# Helices and a strand against the ribonuclease P protein

The starting design was a 70-residue minibinder that lay against the ribonuclease P protein component from Bacteria candidate phyla, using three helices and a strand. All structures and outcomes here were computed by a model, and none was measured.

Target: MLKKVNRLTSKFEFNITRKYGIKHVGSFVTVYSLKPTNYIGSVKVGVVVSNRVYPKAAKRNYFKRVLRENIRNAIKEIDENKVKNLWIVVQARQEIIGRTYEEISADIIKILQKIFIAN

Starting binder: SKNSPVYKRLVELVEMAKEESGDEQMARFVLSLLEKMSEKELEELLRAVEGEGEEEDFEFWKEGDEEENQ

This is the structural model for those sequences.
């Protein structure tokens, strides 16, 4: 599970990251990454699942949990000196429906590694 | 401009978010962006922050989330 310090906590963070961040489109997720000016700190991550992706709240919560776990695992695989100074939003695409945990994991990890290596 | 009611409202909301999270760096960065935004951008942001988007389900950190980060 992601720690509180590693989570986006406000609508400001989410909306600014999606508006000004770099957009990375995967097969099952879209990932936005933003390096805030003069920000020195832990990476902060948030997830988004819309009603259009899944109308049932219980299923949306399941997908959000899957996304959070994949993000946590991807971060563990990356040099800690690279995992900082970023705000990241991971948004489920409709294509996530019916995909296995492993398929979703591969998509997220590929994008996050690209983001952090470039960081 | 800094005299805009929209700008002043956004500053208030940023200060509230800072108090709730304790995240001074987030507040500082957001305030610096607000100073550079056009009135249209400020209006769009205020609408997004104050609105409860029925079509999107954001995952915010909230008190009472099921798992602790212990």
């Amino acid at each position: 599970m992601l720690k509180k310090v590693n989570r986006l906590t406000s609508k400001f963070e989410f909306n600014i990251t999606r508006k000004y961040g770099i957009k990375h489109v995967g097969s099952f997720v879209t990932v936005y990454s933003l390096k805030p000016t003069n920000y020195i700190g832990s990476v902060k991550v948030g997830v988004v699942v819309s009603n259009r992706v899944y109308p049932k709240a219980a299923k949306r919560n399941y997908f959000k949990r899957v996304l959070r776990e994949n993000i946590r695992n991807a971060i563990k695989e990356i040099d800690e000196n690279k995992v900082k100074n970023l705000w990241i939003v991971v948004q489920a695409r409709q294509e996530i429906i019916g995909r296995t945990y492993e398929e979703i994991s591969a998509d997220i990890i590929k994008i996050l590694q690209k983001i952090f290596i470039a960081n | 401009s800094k005299n805009s009611p929209v700008y002043k409202r956004l500053v208030e909301l940023v200060e509230m978010a800072k108090e709730e999270s304790g995240d001074e760096q987030m507040a500082r960065f957001v305030l610096s962006l607000l100073e550079k935004m056009s009135e249209k951008e400020l209006e769009e942001l205020l609408r997004a922050v104050e609105g409860e988007g029925e079509e999107e389900d954001f995952e915010f950190w909230k008190e009472g989330d099921e798992e602790e980060n212990q």

The binder's helices surrounded target Phe12 with Leu10, Leu13, Val14, Val30, Leu45 and Val49, while its Phe29 lay beside target Trp87. Its acidic strand paired with the target's backbone at Val47 and Val49. Each design was compared with the baseline, the best design up to that point.

## Helix 2 and its surroundings

Design 1, F29Y/D65E/E67D, was predicted to be tolerated. Tyr29 in helix 2 kept the phenylalanine's contacts with target Leu34, Pro36, Thr37 and Trp87, suggesting room for a hydroxyl. The tail replacements had no lasting contacts, and the starting design remained the baseline.

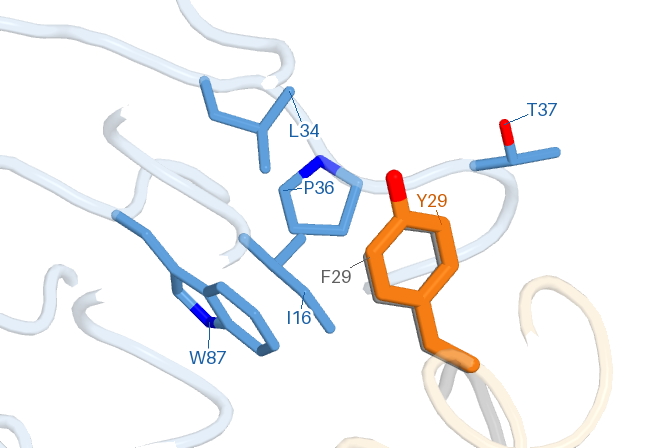
F29Y is shown near target Leu34, Pro36 and Trp87, with the old side chain gray, the new one orange and target residues blue. These views use one predicted model apiece and draw its polar contacts as dashes; some don't hold up in repeat predictions, and the text doesn't count them.

With S21G/D23A, design 2 had lower predicted affinity. Binder Ser21 had only grazed target Thr9, whereas Asp23 had formed a salt bridge with target Lys44. Neither replacement held a contact. Losing the bridge may have outweighed relief from the like charge of target Glu13.

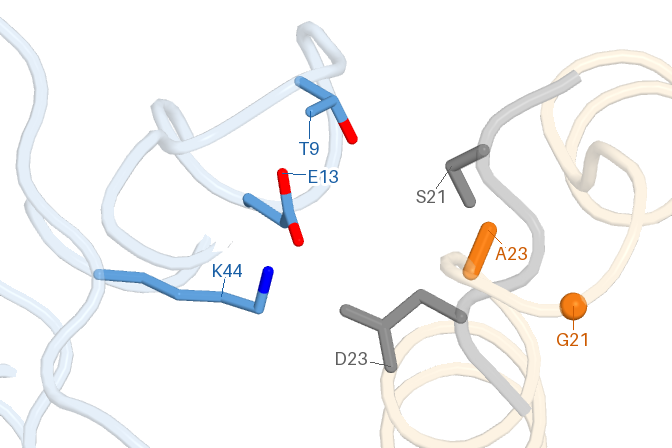
D23A and S21G are shown with target Thr9, Glu13 and Lys44.

Design 3, F29K/V30Y/L45F, was predicted to be severely damaging, and the model could not place it reliably. Lysine brought charge to the largely nonpolar Trp87 patch, while the new rings may have crowded target Phe12, which binder Val30 and Leu45 had touched.

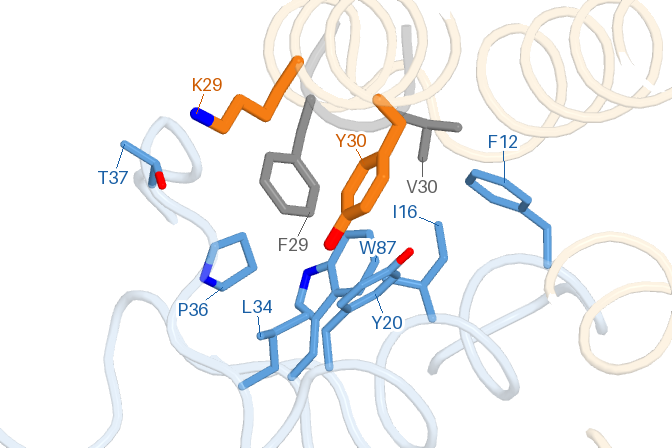
F29K and V30Y are shown with target Phe12, Ile16 and Trp87.

Predicted affinity was also far lower for design 4, M26Y/E44G, whose placement was uncertain. Binder Met26 had rested against target Glu13 and Trp87, where a rigid ring might fit poorly. Glycine removed the salt bridge to target Lys19 and could have weakened helix 3.

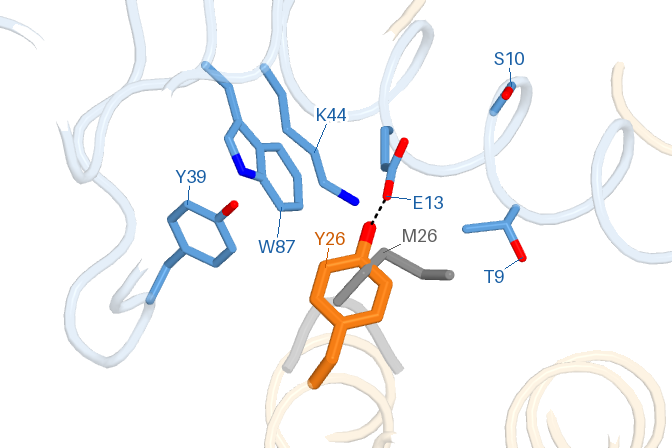
M26Y is shown with target Glu13, Tyr39, Lys44 and Trp87.

## The strand and the helical face

Design 5, K18E/F29Y/F60M, left predicted affinity essentially unchanged and was not kept. Binder position 18 stayed clear of the target, and Tyr29 again filled its patch. In the strand, Met60 retained contacts with target Thr9, Ser10, Lys11 and Phe14, so a ring seemed unnecessary there.

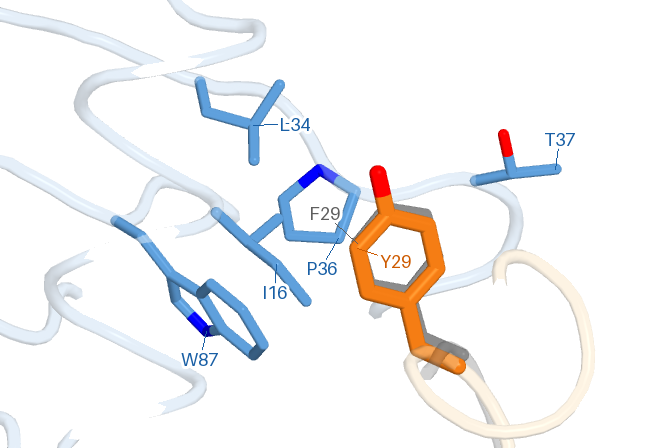
F29Y is shown with target Leu34, Pro36, Thr37 and Trp87.

The M37Q/E44N pair in design 6 was predicted to be damaging. Binder Gln37 still lay against target Tyr20 and added a hydrogen bond to it, but neutral Asn44 lost the salt bridge to target Lys19. The new bond may have been poor compensation.

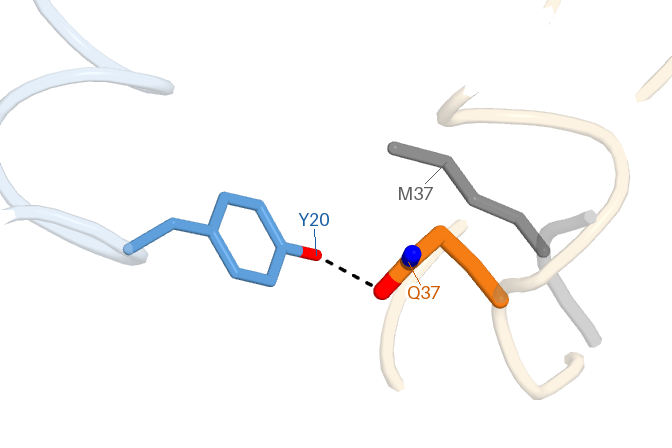
M37Q is shown beside target Tyr20.

Design 7, L10D/F60M/E68V, had much lower predicted affinity and no dependable placement. Met60 had been accommodated before, and Glu68 had no lasting target contact. Suspicion therefore fell on Asp10, which put a charge where leucine had touched the ring of target Phe12.

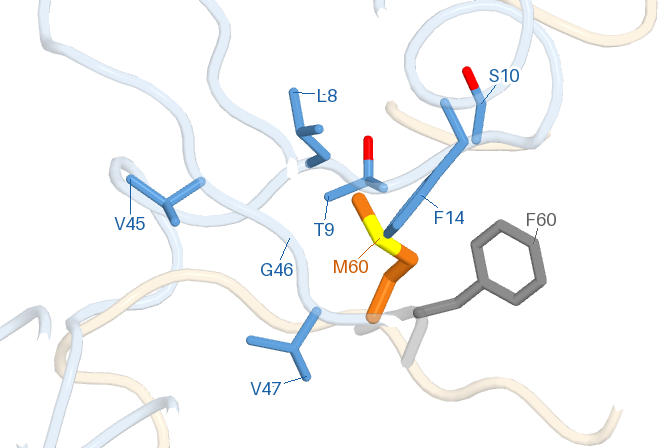
F60M, overlaid on the earlier pose, is shown with target Thr9, Ser10 and Phe14.

For design 8, A17P/F29L, the predicted damage was large. Binder Ala17 had brushed target Ser10 and Phe12, while proline lost those contacts and probably disturbed helix 1. Leu29 kept target Trp87 but exchanged Leu34, Pro36 and Thr37 for Asn38 and Tyr39. Either replacement could have been responsible.

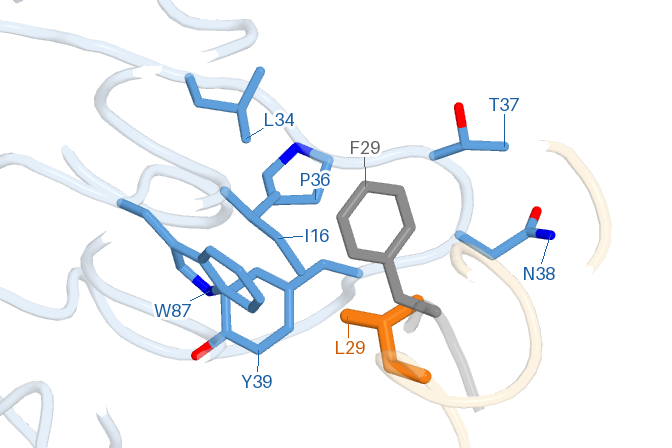
F29L is shown with target Leu34, Pro36, Asn38, Tyr39 and Trp87.

Design 9, F29Y/A48K/F60M, was predicted to be advantageous, and all three replacements entered the baseline. Tyr29 held its patch, Lys48 in helix 3 touched target Asn15 as alanine had, and Met60 only skimmed target Thr9 and Lys11. Binder Glu41 took over the salt bridge to target Lys19 from Glu44, while binder Leu33 and Phe58 reached target Tyr20 and Lys11, respectively. Comparison with design 5 hinted at Lys48, but it was never isolated, and its own contact did not explain the gain.

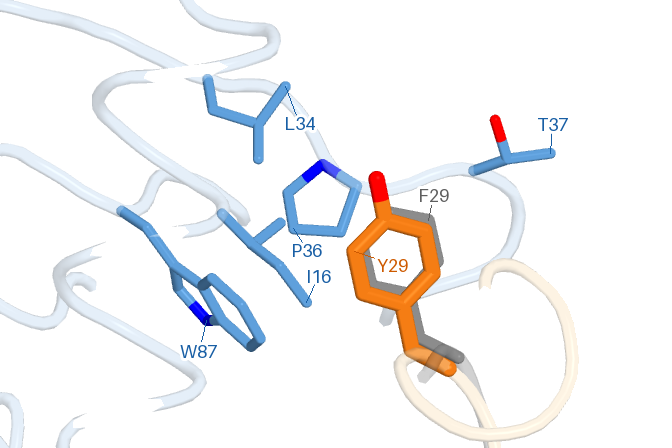
F29Y is shown with target Ile16, Leu34, Pro36 and Trp87.

## The Phe12 patch, the acidic loop and the tail

V30I/E54D/E56Y, design 10, was predicted to be tolerated, leaving the baseline in place. The pose shifted, and Ile30 reached target Trp87 as well as Phe12. Asp54 took over the salt bridge to target Arg18 from Glu56. Tyr56 lay against target Lys11 and Phe14 and hydrogen-bonded to Asn15 and Arg18. These gains may have been offset by lost packing, including that of binder Phe58 on target Val48.

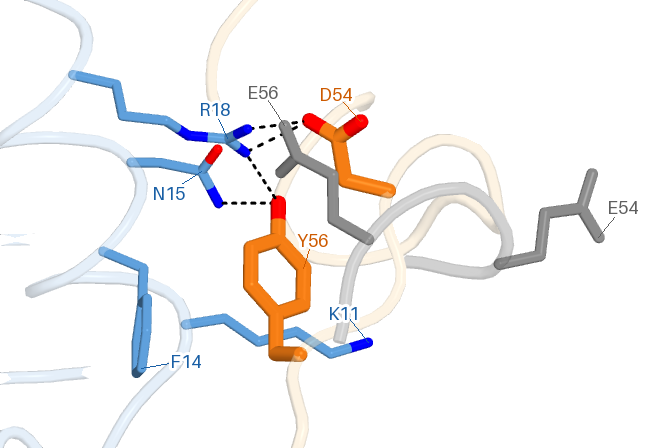
E56Y and E54D are shown with target Lys11, Phe14, Asn15 and Arg18, with the old binder overlaid on the new pose.

Predicted affinity was lower in design 11, V14A/Q70F. The previously free end of the binder now touched target Met1 and Arg72 through Phe70. Ala14 still met target Phe12, but the smaller side chain probably covered it less well.

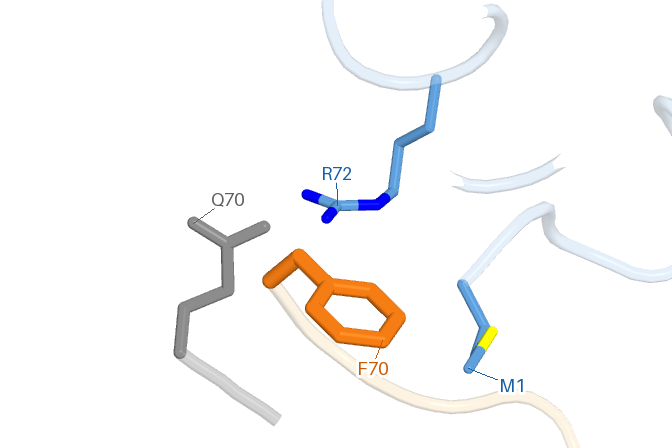
Q70F is shown with target Met1 and Arg72, with the old binder overlaid on the new pose.

Design 12, L10F/E55S/E68F, was predicted to be strongly damaging. Ser55 kept the backbone hydrogen bond to target Asn51 but lost the salt bridge to Arg52. Phe68 moved from glutamate's faint contacts with target Met1 and Arg72 onto target Arg68. Phe10 still touched target Phe12, but binder Leu45 no longer did, possibly because of crowding.

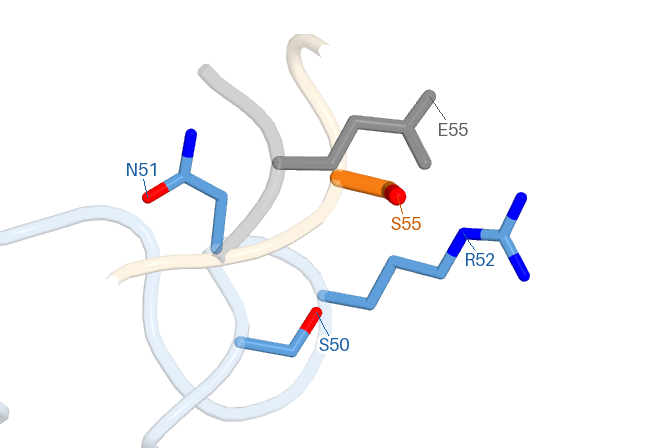
E55S is shown with target Ser50, Asn51 and Arg52.

In design 13, Y29R/E68L, predicted affinity was far lower, and no reliable pose emerged. Binder Glu68 had made only faint contact, whereas Tyr29 had covered the Trp87 patch. As with lysine earlier, a flexible, charged side chain probably suited that surface poorly.

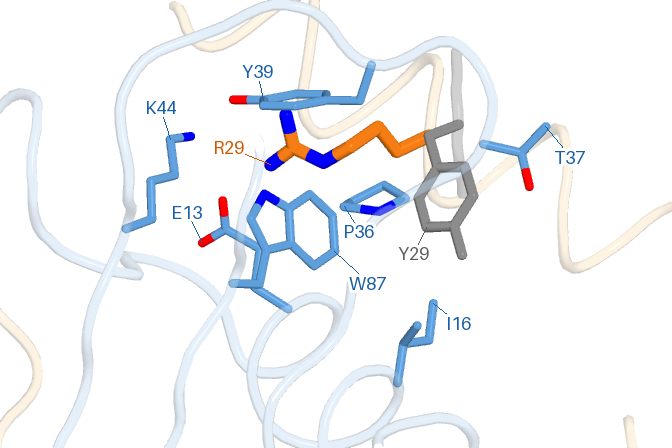
Y29R, overlaid on the earlier pose, is shown with target Pro36, Thr37 and Trp87.

Design 14, L10N/V30L, made little difference to predicted affinity and was not adopted. Asn10 retained only a trace of contact with target Phe12, while Leu30 extended from Phe12 to target Ile16 and Trp87, perhaps compensating. Binder position 10 could thus accept a neutral polar residue, at least in this pairing.

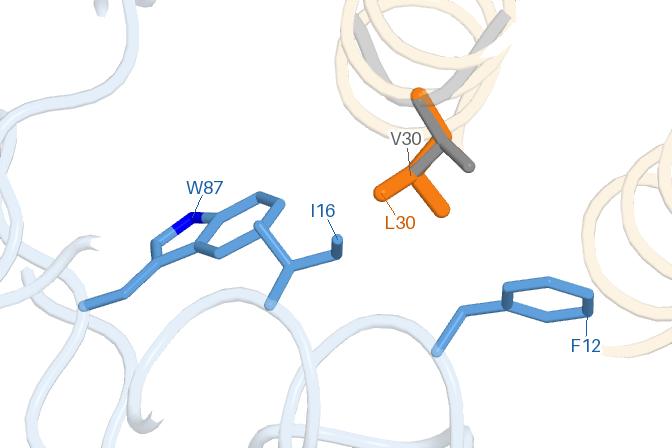
V30L is shown with target Phe12, Ile16 and Trp87.

Predicted affinity was higher for design 15, V30I/E63L, which became the baseline. Ile30 again spanned target Phe12 and Trp87. Glu63 had lacked a steady partner, but Leu63, just past the strand, nestled against target Leu2, Val43 and Ile75 and formed a backbone hydrogen bond with Val43. The pose shifted, bringing binder Leu13, Met16 and Ala17 onto target Leu8. Since Ile30 had appeared in a neutral design, the nonpolar anchor at 63 was the likelier cause, though it was not tested alone.

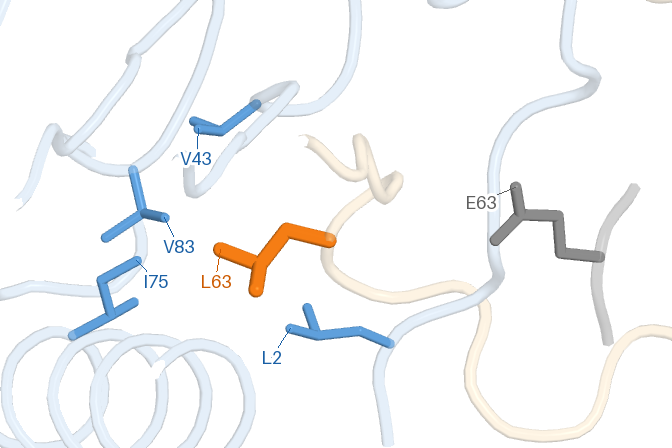
E63L is shown with target Leu2, Val43 and Ile75, with the old binder overlaid on the new pose.

Design 16, S21N/F58M/M60F, was predicted to be damaging. Asn21 hydrogen-bonded to target Thr9, which serine had touched, but binder Ala17 lost its own bond there. Met58 kept target Lys11 and Phe14 while losing Arg7, Ser10 and Val48. Phe60 gained target Val89 but lost methionine's packing and backbone bond with Val5. The strand probably fitted less closely overall.

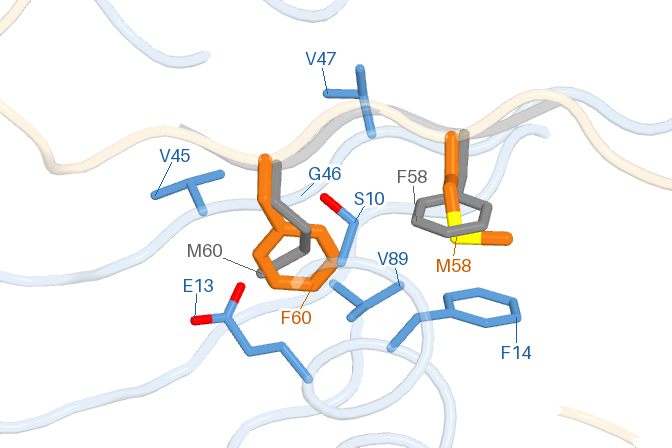
M60F and F58M are shown with target Ser10, Phe14, Val47 and Val89.

## The whole interface

Design 15 was the overall best, carrying F29Y/V30I/A48K/F60M/E63L. Its predicted affinity was far higher than that of the starting design, and its interface was modelled with confidence.

Final binder: SKNSPVYKRLVELVEMAKEESGDEQMARYILSLLEKMSEKELEELLRKVEGEGEEEDFEMWKLGDEEENQ

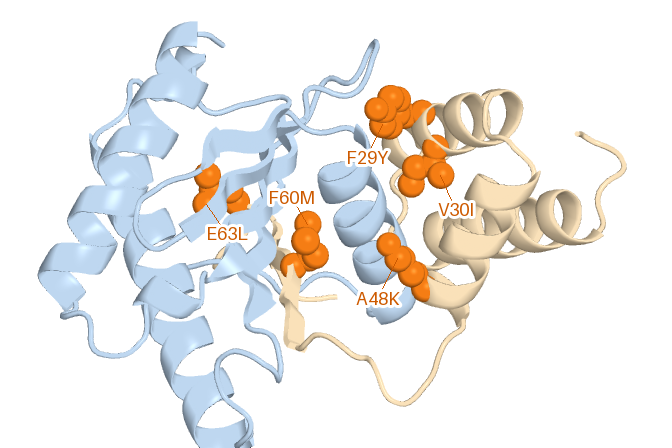
The final complex is shown with the target pale blue, the binder pale orange and the replaced side chains as orange spheres.

The predictions favored an aromatic residue at binder position 29 against target Trp87, and aliphatic side chains around target Phe12, including valine at 14 and isoleucine at 30. Along the strand, which paired with the target's backbone, they favored Phe58 and Met60 beside target Phe14, followed by Leu63 against target Leu2, Val43 and Ile75. Acidic binder residues suited the basic surroundings: Asp23 faced target Lys44, Glu41 or Glu44 faced Lys19, and the stretch from 54 to 59 met several arginines and lysines.

The changes to avoid, all inferred from combined replacements, were positive charge at binder position 29, aspartate at 10, proline in helix 1, extra rings at 26 or around target Phe12, and removal of a salt bridge with nothing to take its place.